# Tuning a nanobody interface against a UPF0235 protein

The target was the UPF0235 protein UZ18_ATM001000676 from Armatimonadota, or possibly one domain of it. The binding site spanned several strands, a short loop and one side of a helix.

Target sequence: MKCEFDVKVVPKSSANKMEATEAGIKVWVTAPPVDGQANRAVVRLVADRLGVAPSRVEIVRGHVWKTKTLAVEGLSLEQAISALQGSSEREKGK

Starting nanobody (VHH): QVQLVESGGALVQPGGSLRLSCAASGRTSSIDAMRWYRQAPGKEREWVAYINWRDGLALYEDSVKGRFTISRDDARNTVYLQMNSLKPEDTAVYYCAAEEIGPEGDYDYWGQGTQVTVSS

Modelled complex:
């Protein structure tokens, strides 16, 4: 199975993170937006956050723009949403 | 260039259901995402739900998850917010917003709002 979804990327950030927000899915990377560095950091971060191998994550659209389309193998869209909004909720009971 | 009109706000009892509509007109092909916000008297506006216009990905604020559903009708250029299990704290003016992402920057279009009141 495979899904595609858009992310908004913020390069040169103070931390690497991926969050579901009111503006959609946002990805912050510390890497600068040069020589593909930010794009590679996005792939690694997304793969780690979603629990898939980096080879399963591909930027399929969004060349140098802040909004990129990702394709992820091994997850449905529902599973990706659950990983971002559902699984982190276990920490809300602290 | 995009006009939004909300409708469907009403007075409902706790535990009831209501469906809000947000009809878009104008240059609707430029819309990248749609959102619902709400504002209760004396409080700051808060985000409720988001839907990506291209892929239909839906996201929700924690307090409405499992009760509210955002959806889109492509044929009518309309976004809906189905609200179930309504509580008095859901009382607010509900606004829809459309996001346009362009080369010169992002721009948001806003509707005028529709009043939802949950009271016994």
């Amino acid at each position: 199975m495979k899904c595609e979804f858009d992310v908004k990327v913020v390069p040169k950030s103070s931390a690497n993170k991926m969050e579901a927000t009111e503006a959609g899915i946002k990805v912050w990377v510390t890497a600068p937006p040069v020589d593909g560095q930010a794009n590679r950091a996005v792939v690694r971060l997304v793969a780690d956050r979603l629990g898939v191998a980096p080879s399963r994550v591909e930027i399929v659209r969004g060349h140098v723009w802040k909004t990129k389309t990702l394709a992820v193998e091994g997850l449905s869209l529902e599973q990706a949403i659950s990983a971002l909004q559902g699984s982190s909720e276990r920490e809300k009971g602290k | 260039q995009v006009q939004l009109v909300e409708s469907g706000g009403a007075l409902v009892q706790p535990g009831g259901s209501l469906r809000l509509s947000c009809a878009a007109s104008g240059r609707t092909s430029s819309i990248d995402a749609m959102r619902w916000y709400r504002q209760a008297p004396g409080k700051e506006r808060e985000w409720v739900a988001y839907i990506n216009w291209r892929d239909g990905l839906a996201l929700y604020e924690d307090s409405v998850k499992g009760r509210f559903t955002i959806s889109r009708d492509d044929a009518r250029n309309t976004v809906y917010l189905q609200m179930n299990s309504l509580k008095p704290e859901d009382t607010a003016v509900y606004y829809c917003a459309a996001e346009e992402i362009g080369p010169e920057g992002d721009y948001d279009y806003w509707g005028q709002g529709t009043q939802v009141t949950v009271s016994s």

Binding was never measured, so every structure and outcome here is a computed prediction. Residues are numbered sequentially along each chain, without an antibody numbering scheme. Every substitution was made in the nanobody, and each trial was compared with its parent, the best design up to that point.

## CDR2 and the contacts around it

Trial 1 changed leucine 59 to tyrosine in CDR2 and isoleucine 101 to valine in CDR3. Leu59 had rested against target Ala20, Gly24 and Gln85, while Ile101 only grazed target Lys8, Lys66 and Thr67. Predicted binding by this variant trailed far behind that of the parent. No reliable complex emerged. Tyrosine may have been too bulky for the leucine's place, but the two effects could not be separated.

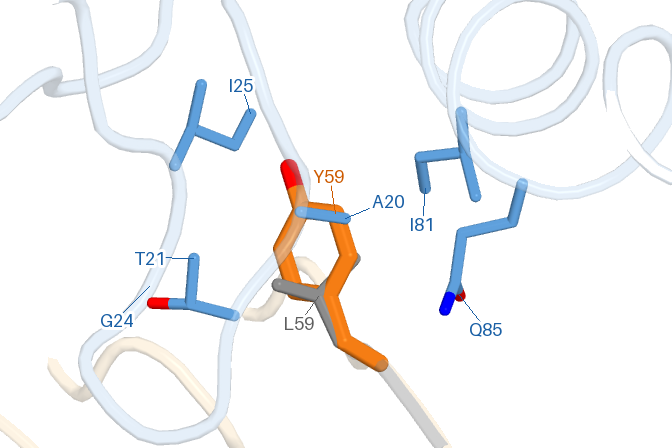
Leucine 59 to tyrosine, overlaid on the parent's pose near target Ala20, Gly24 and Gln85, with the old side chain gray, the new one orange and target residues blue. Here and below, any dashes link polar atoms that lie close in one sampled model; the description keeps to bonds found in a majority of the models.

Trial 2 changed arginine 54 to serine and aspartate 55 to serine, both in CDR2. Arg54 had formed a salt bridge with target Asp6 and a hydrogen bond with Thr69, though it lay near the target's positive Arg61. Asp55 sat close to the like charge of Asp6. The model suggested that the pair severely hindered recognition of the target. The nanobody could not be placed with confidence, and perhaps losing the arginine's bonds outweighed any relief from repulsion.

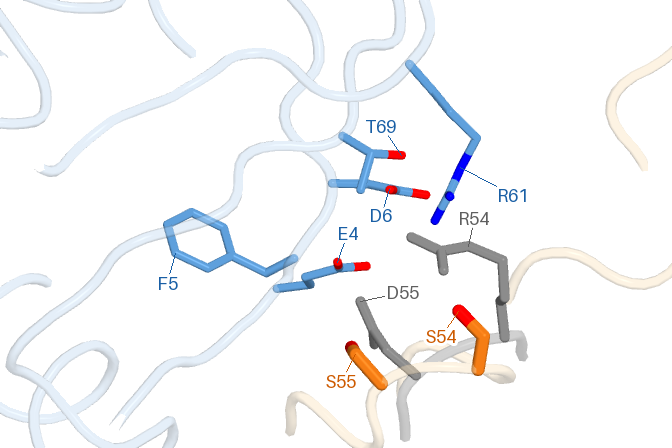
Arginine 54 to serine and aspartate 55 to serine, with target Asp6, Arg61 and Thr69.

Trial 3 changed only aspartate 55 to asparagine, removing the charge beside target Asp6 while keeping a similar shape. In terms of predicted binding, this was a large step backward from the parent. There was no dependable structure to explain why, but neutralizing this position was evidently not enough to help.

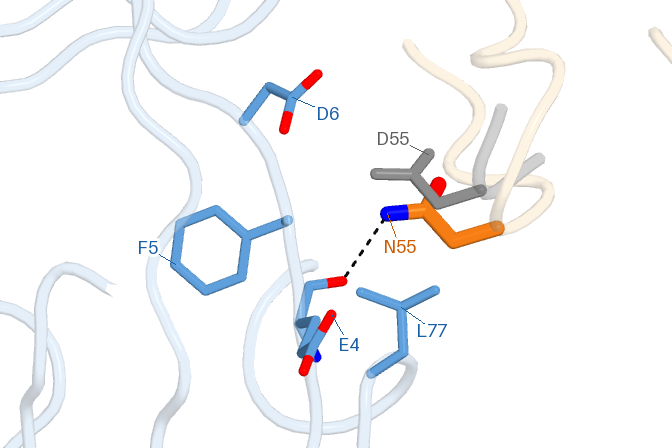
Aspartate 55 to asparagine, beside target Glu4, Phe5 and Asp6.

## The strand carrying target Asp6 and Lys8

Trial 4 changed aspartate 32 to tyrosine in CDR1, where the aspartate had made no consistent contact. Following this substitution, the nanobody was predicted to bind more strongly, and the variant became the parent. Tyr32 hydrogen-bonded to target Asp6 and lay against both Asp6 and Thr67. The gain probably came from replacing an acid near an acidic patch with a ring that could reach the surface.

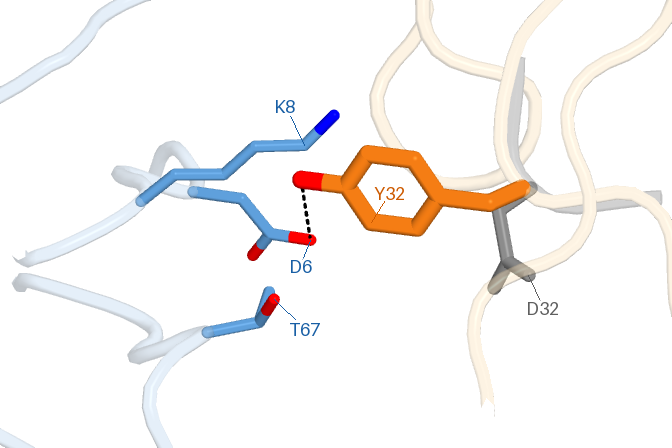
Aspartate 32 to tyrosine, with target Asp6, Lys8 and Thr67.

Trial 5 changed asparagine 52 to tyrosine in CDR2 and aspartate 106 to glutamine in CDR3. Asn52 had only brushed target Asp6, whereas Asp106 formed salt bridges with target Lys8 and Lys66. Computed binding by the variant fell short of the parent's.

Tyr52 hydrogen-bonded to the backbone of target Ile25, and binder Arg35 and Tyr50 gained contacts with target Glu22. However, Gln106 offered only a hydrogen bond to Lys8, binder Tyr32 stopped packing against Asp6, and binder Asp55 lost a bond to the Asp6 backbone. Those losses plausibly outweighed the gains, though either substitution could have been responsible.

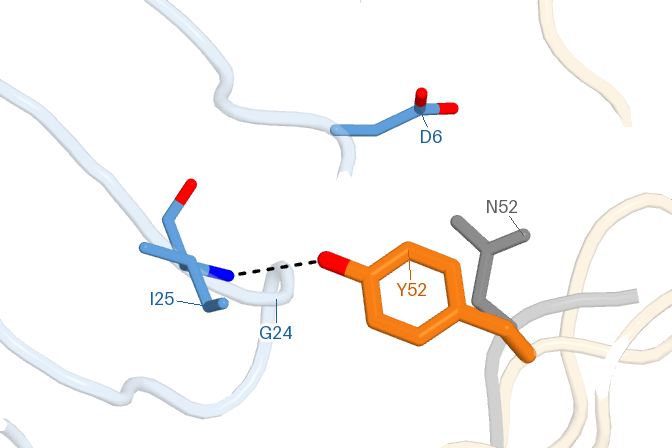
Asparagine 52 to tyrosine, with target Asp6, Gly24 and Ile25.

Trial 6 changed arginine 54 to lysine and aspartate 55 to tryptophan. Arg54 had still been paired with target Asp6, and Asp55 touched target Phe5 and bonded to the Asp6 backbone. The model suggested that these substitutions greatly impaired recognition. It found no convincing arrangement of the complex. The large indole may have crowded the strand, or the shorter lysine may have paired poorly.

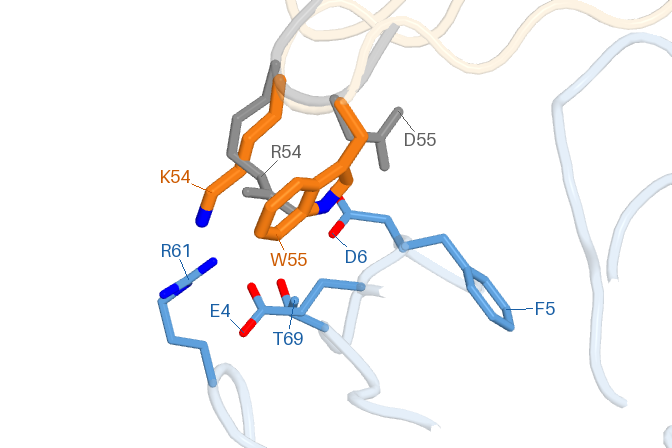
Arginine 54 to lysine and aspartate 55 to tryptophan, overlaid on the parent's pose near target Phe5, Asp6 and Arg61.

Trial 7 changed asparagine 52 to glutamine and alanine 58 to threonine in CDR2. Both old residues had made only glancing contact, Asn52 with target Asp6 and Ala58 with target Ile81 and Gln85. In terms of modelled binding, the pair was an improvement over the parent, and both were carried forward.

Gln52 lay against Asp6 and hydrogen-bonded to its backbone, while Thr58 stayed peripheral. Binder Tyr32 and Asp55 lost their hydrogen bonds to Asp6, and Asp55 now met another acid, target Glu4. Glutamine's extra reach is an appealing explanation, but neither substitution was tested alone.

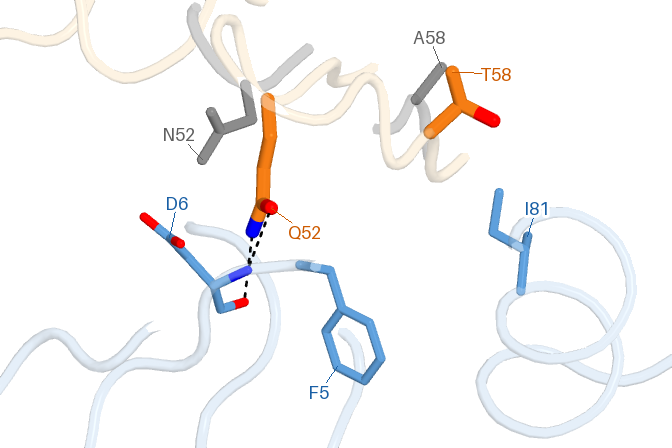
Asparagine 52 to glutamine and alanine 58 to threonine, with target Phe5, Asp6 and Ile81.

## CDR2 between the target's helix and strands

Trial 8 changed leucine 59 to asparagine. The leucine had nestled among target Ala20, Gly24, Ile25 and Gln85. Following this substitution, the nanobody was expected to bind far more weakly, and its position on the target became uncertain. A polar amide is probably a poor match for this largely nonpolar spot. Together with trial 1, this pointed to a preference for a medium-sized aliphatic side chain.

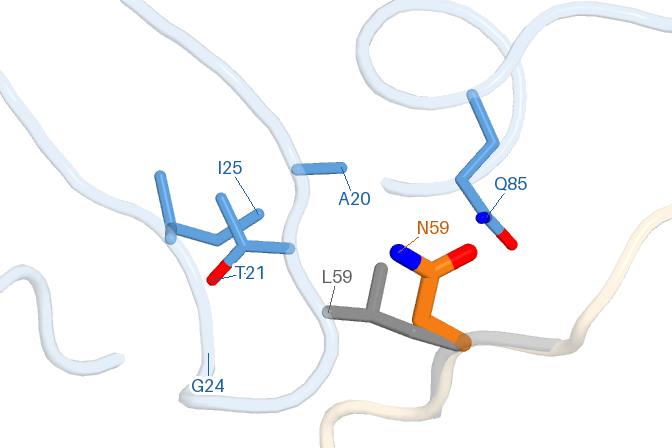
Leucine 59 to asparagine, overlaid on the parent's pose near target Ala20, Gly24, Ile25 and Gln85.

Trial 9 changed aspartate 55 to histidine. The aspartate had touched target Glu4 and Phe5, with its charge close to both Glu4 and Asp6. Predicted binding by the histidine variant surpassed that of the parent, which it replaced.

His55 lay along Glu4, Phe5 and Asp6 and hydrogen-bonded to Asp6. Since asparagine had also removed the charge and fared badly, the benefit likely involved the compact ring's ability to pack and bond at once. The asparagine was tested in an earlier parent, however, so its surroundings may also have mattered.

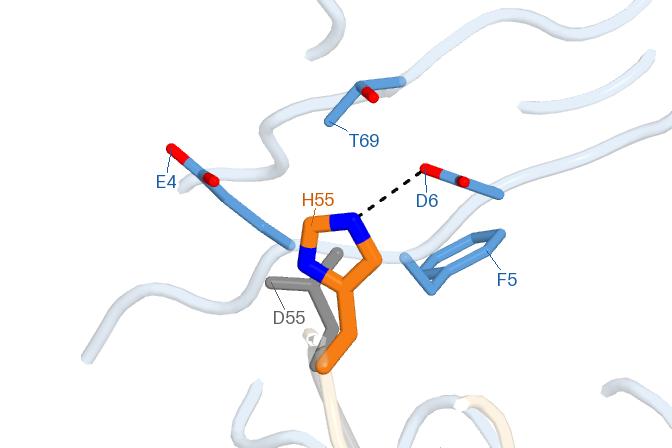
Aspartate 55 to histidine, with target Glu4, Phe5 and Asp6.

## CDR1 and the patch around target Phe5

Trial 10 changed arginine 35 to leucine in CDR1. In this parent, Arg35 had only skimmed target Glu22 and Ala23. The model suggested that leucine sharply hindered recognition, and it gave no trustworthy complex. Such light contacts did not explain so large a loss. The arginine may have complemented the charge of Glu22 or supported neighboring binder side chains.

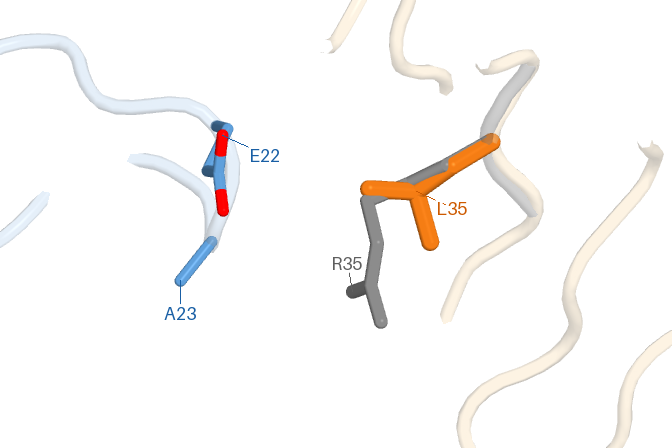
Arginine 35 to leucine, overlaid on the parent's pose near target Glu22 and Ala23.

Trial 11 changed tyrosine 32 to tryptophan. The tyrosine had covered target Asp6, Lys8 and Thr67. In terms of computed binding, tryptophan was a step backward from the parent. Trp32 touched the same residues, and binder Arg54 even regained its salt bridge with Asp6, so the contacts did not account for the decline. The larger ring may have fitted less comfortably.

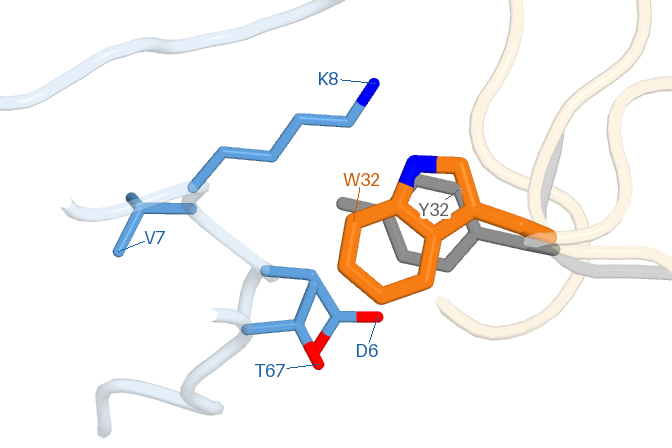
Tyrosine 32 to tryptophan, with target Asp6, Lys8 and Thr67.

Trial 12 changed leucine 57 to isoleucine in CDR2. Leu57 had occupied a hydrophobic patch formed by target Phe5, Ile25, Leu77 and Ile81. Following this substitution, the nanobody was predicted to bind much more weakly. Ile57 reached the same residues, but binder Leu59 lost its contact with Ile25. Isoleucine branches closer to the backbone, which may have disturbed how the two positions fitted the target together.

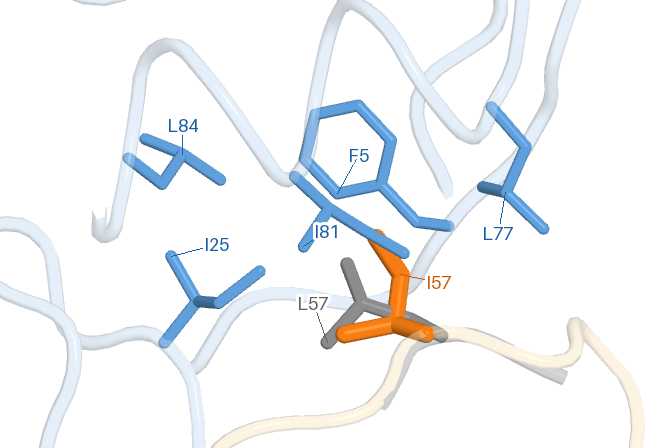
Leucine 57 to isoleucine, among target Phe5, Ile25, Leu77 and Ile81.

Trial 13 changed tyrosine 32 to histidine, again replacing the ring that lay over target Asp6, Lys8 and Thr67. Modelled binding by this variant resembled that of the parent, and Tyr32 stayed. His32 packed only against Asp6, which suggested that a modest ring beside that residue mattered more than reaching Lys8 and Thr67.

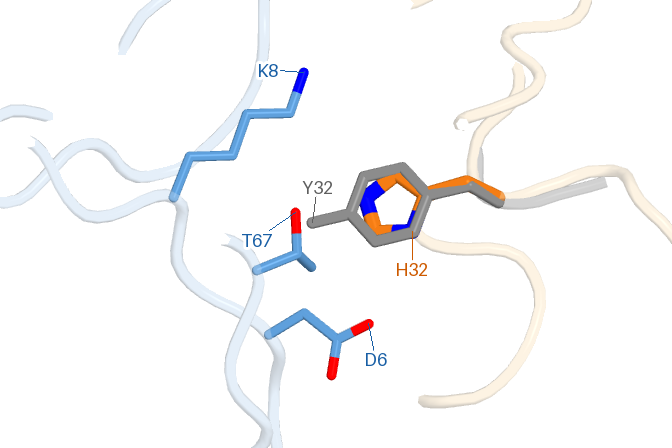
Tyrosine 32 to histidine, with target Asp6, Lys8 and Thr67.

## The target loop from Glu22 to Gly24

Trial 14 changed tyrosine 50 to isoleucine in CDR2. Tyr50 had lain against target Ala23 and Gly24. The model suggested that isoleucine strongly hindered recognition. Ile50 made only faint contact with the loop, although binder Trp47 picked up target Thr21. Alanine and glycine leave the backbone exposed, and a broad ring probably covered it better than a short, branched side chain could.

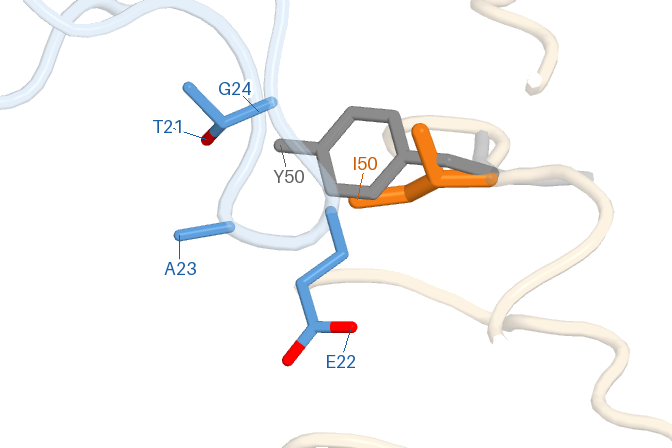
Tyrosine 50 to isoleucine, with target Thr21, Glu22, Ala23 and Gly24.

Trial 15 changed tyrosine 50 to serine, at the same contact with target Ala23 and Gly24. In terms of predicted binding, this was a major setback relative to the parent. Ser50 hydrogen-bonded to the backbone of target Glu22, while binder Lys65 stopped packing against target Gln85. The new bond apparently could not replace the surface the ring had covered.

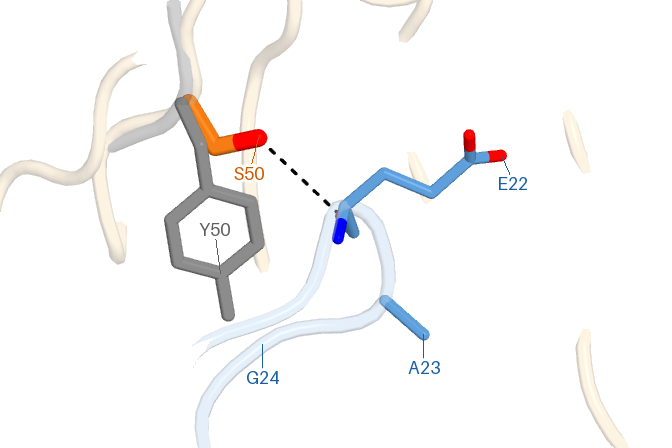
Tyrosine 50 to serine, with target Glu22, Ala23 and Gly24.

## Near target Thr67 and Arg61

Trial 16 changed isoleucine 101 to leucine in CDR3, where Ile101 had leaned on target Thr67. Following this substitution, the nanobody was expected to bind about as strongly as before, and the parent was kept. Leu101 made the same contact, so this position seemed less sensitive to branching than position 57.

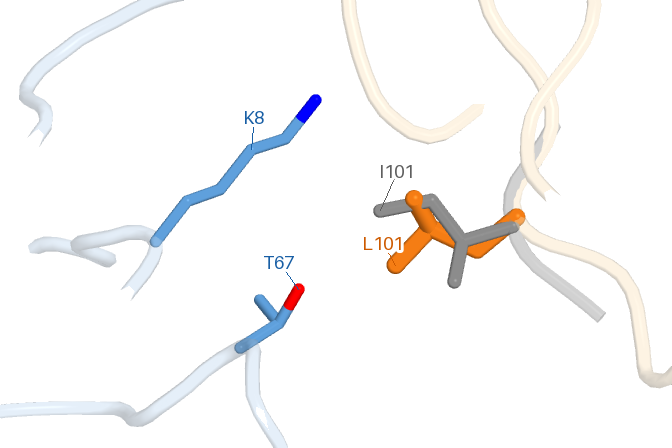
Isoleucine 101 to leucine, with target Lys8 and Thr67.

Trial 17 changed arginine 54 to leucine. In this parent, Arg54 had sat near the like charge of target Arg61, without its earlier salt bridge to Asp6. Predicted binding by the leucine variant was similar to that of the parent, so Arg54 remained. Leu54 made no lasting contact. The arginine thus appeared dispensable here, although it may have mattered in trials 2 and 6, whose parents still had the salt bridge.

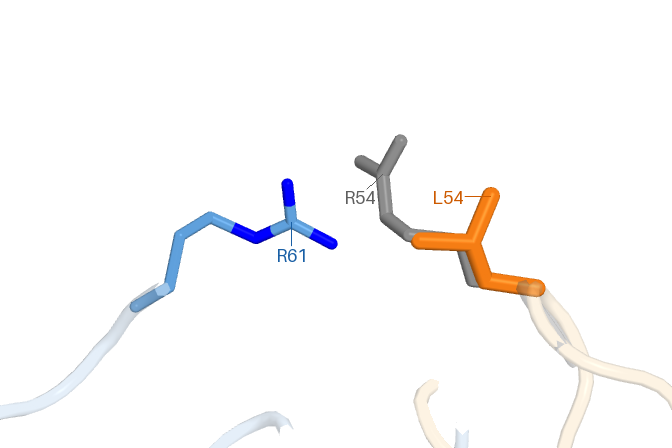
Arginine 54 to leucine, with target Arg61.

## What this target wants from a binder

The best design came from trial 9, and its predicted binding was far better than that of the start, with a confidently modelled interface. It carried aspartate 32 to tyrosine, asparagine 52 to glutamine, aspartate 55 to histidine and alanine 58 to threonine.

Final nanobody: QVQLVESGGALVQPGGSLRLSCAASGRTSSIYAMRWYRQAPGKEREWVAYIQWRHGLTLYEDSVKGRFTISRDDARNTVYLQMNSLKPEDTAVYYCAAEEIGPEGDYDYWGQGTQVTVSS

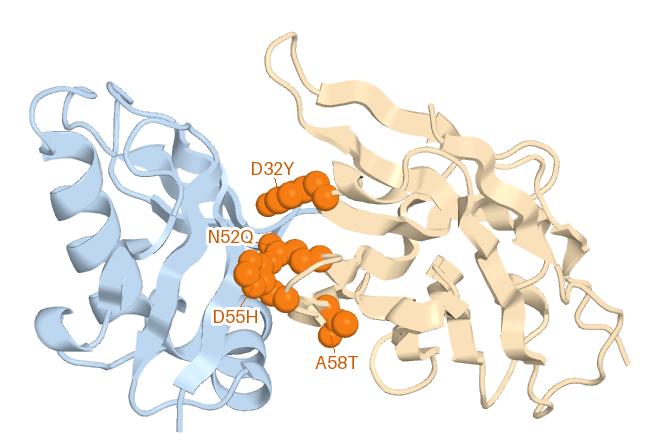
The final complex, with the target pale blue, the binder pale orange and the side chains that differ from the start as orange spheres.

The predictions favored leucines at binder positions 57 and 59 for the nonpolar surface between the target's strands and helix, and tyrosine at 50 over the target's Ala23 and Gly24, with binder Arg35 retained nearby. Around target Asp6, they favored largely uncharged side chains that could both pack and hydrogen-bond: tyrosine or histidine at 32, histidine at 55, and glutamine at 52, which was tested only alongside Thr58.

The favored design also kept binder Glu99 and Asp106 paired with target Lys8. From the framework, Tyr37 and Trp47 met target Glu22, and Tyr60 and Lys65 bonded to target Gln85. None of these supporting residues was tested alone. Positions 54 and 101 each tolerated leucine in the final background.

The predictions argued against aspartate or tryptophan at 32, leucine at 35, isoleucine or serine at 50, isoleucine at 57, and asparagine at 55 or 59. At the center of this site, they favored a close match in shape, and even a conservative substitution could be costly.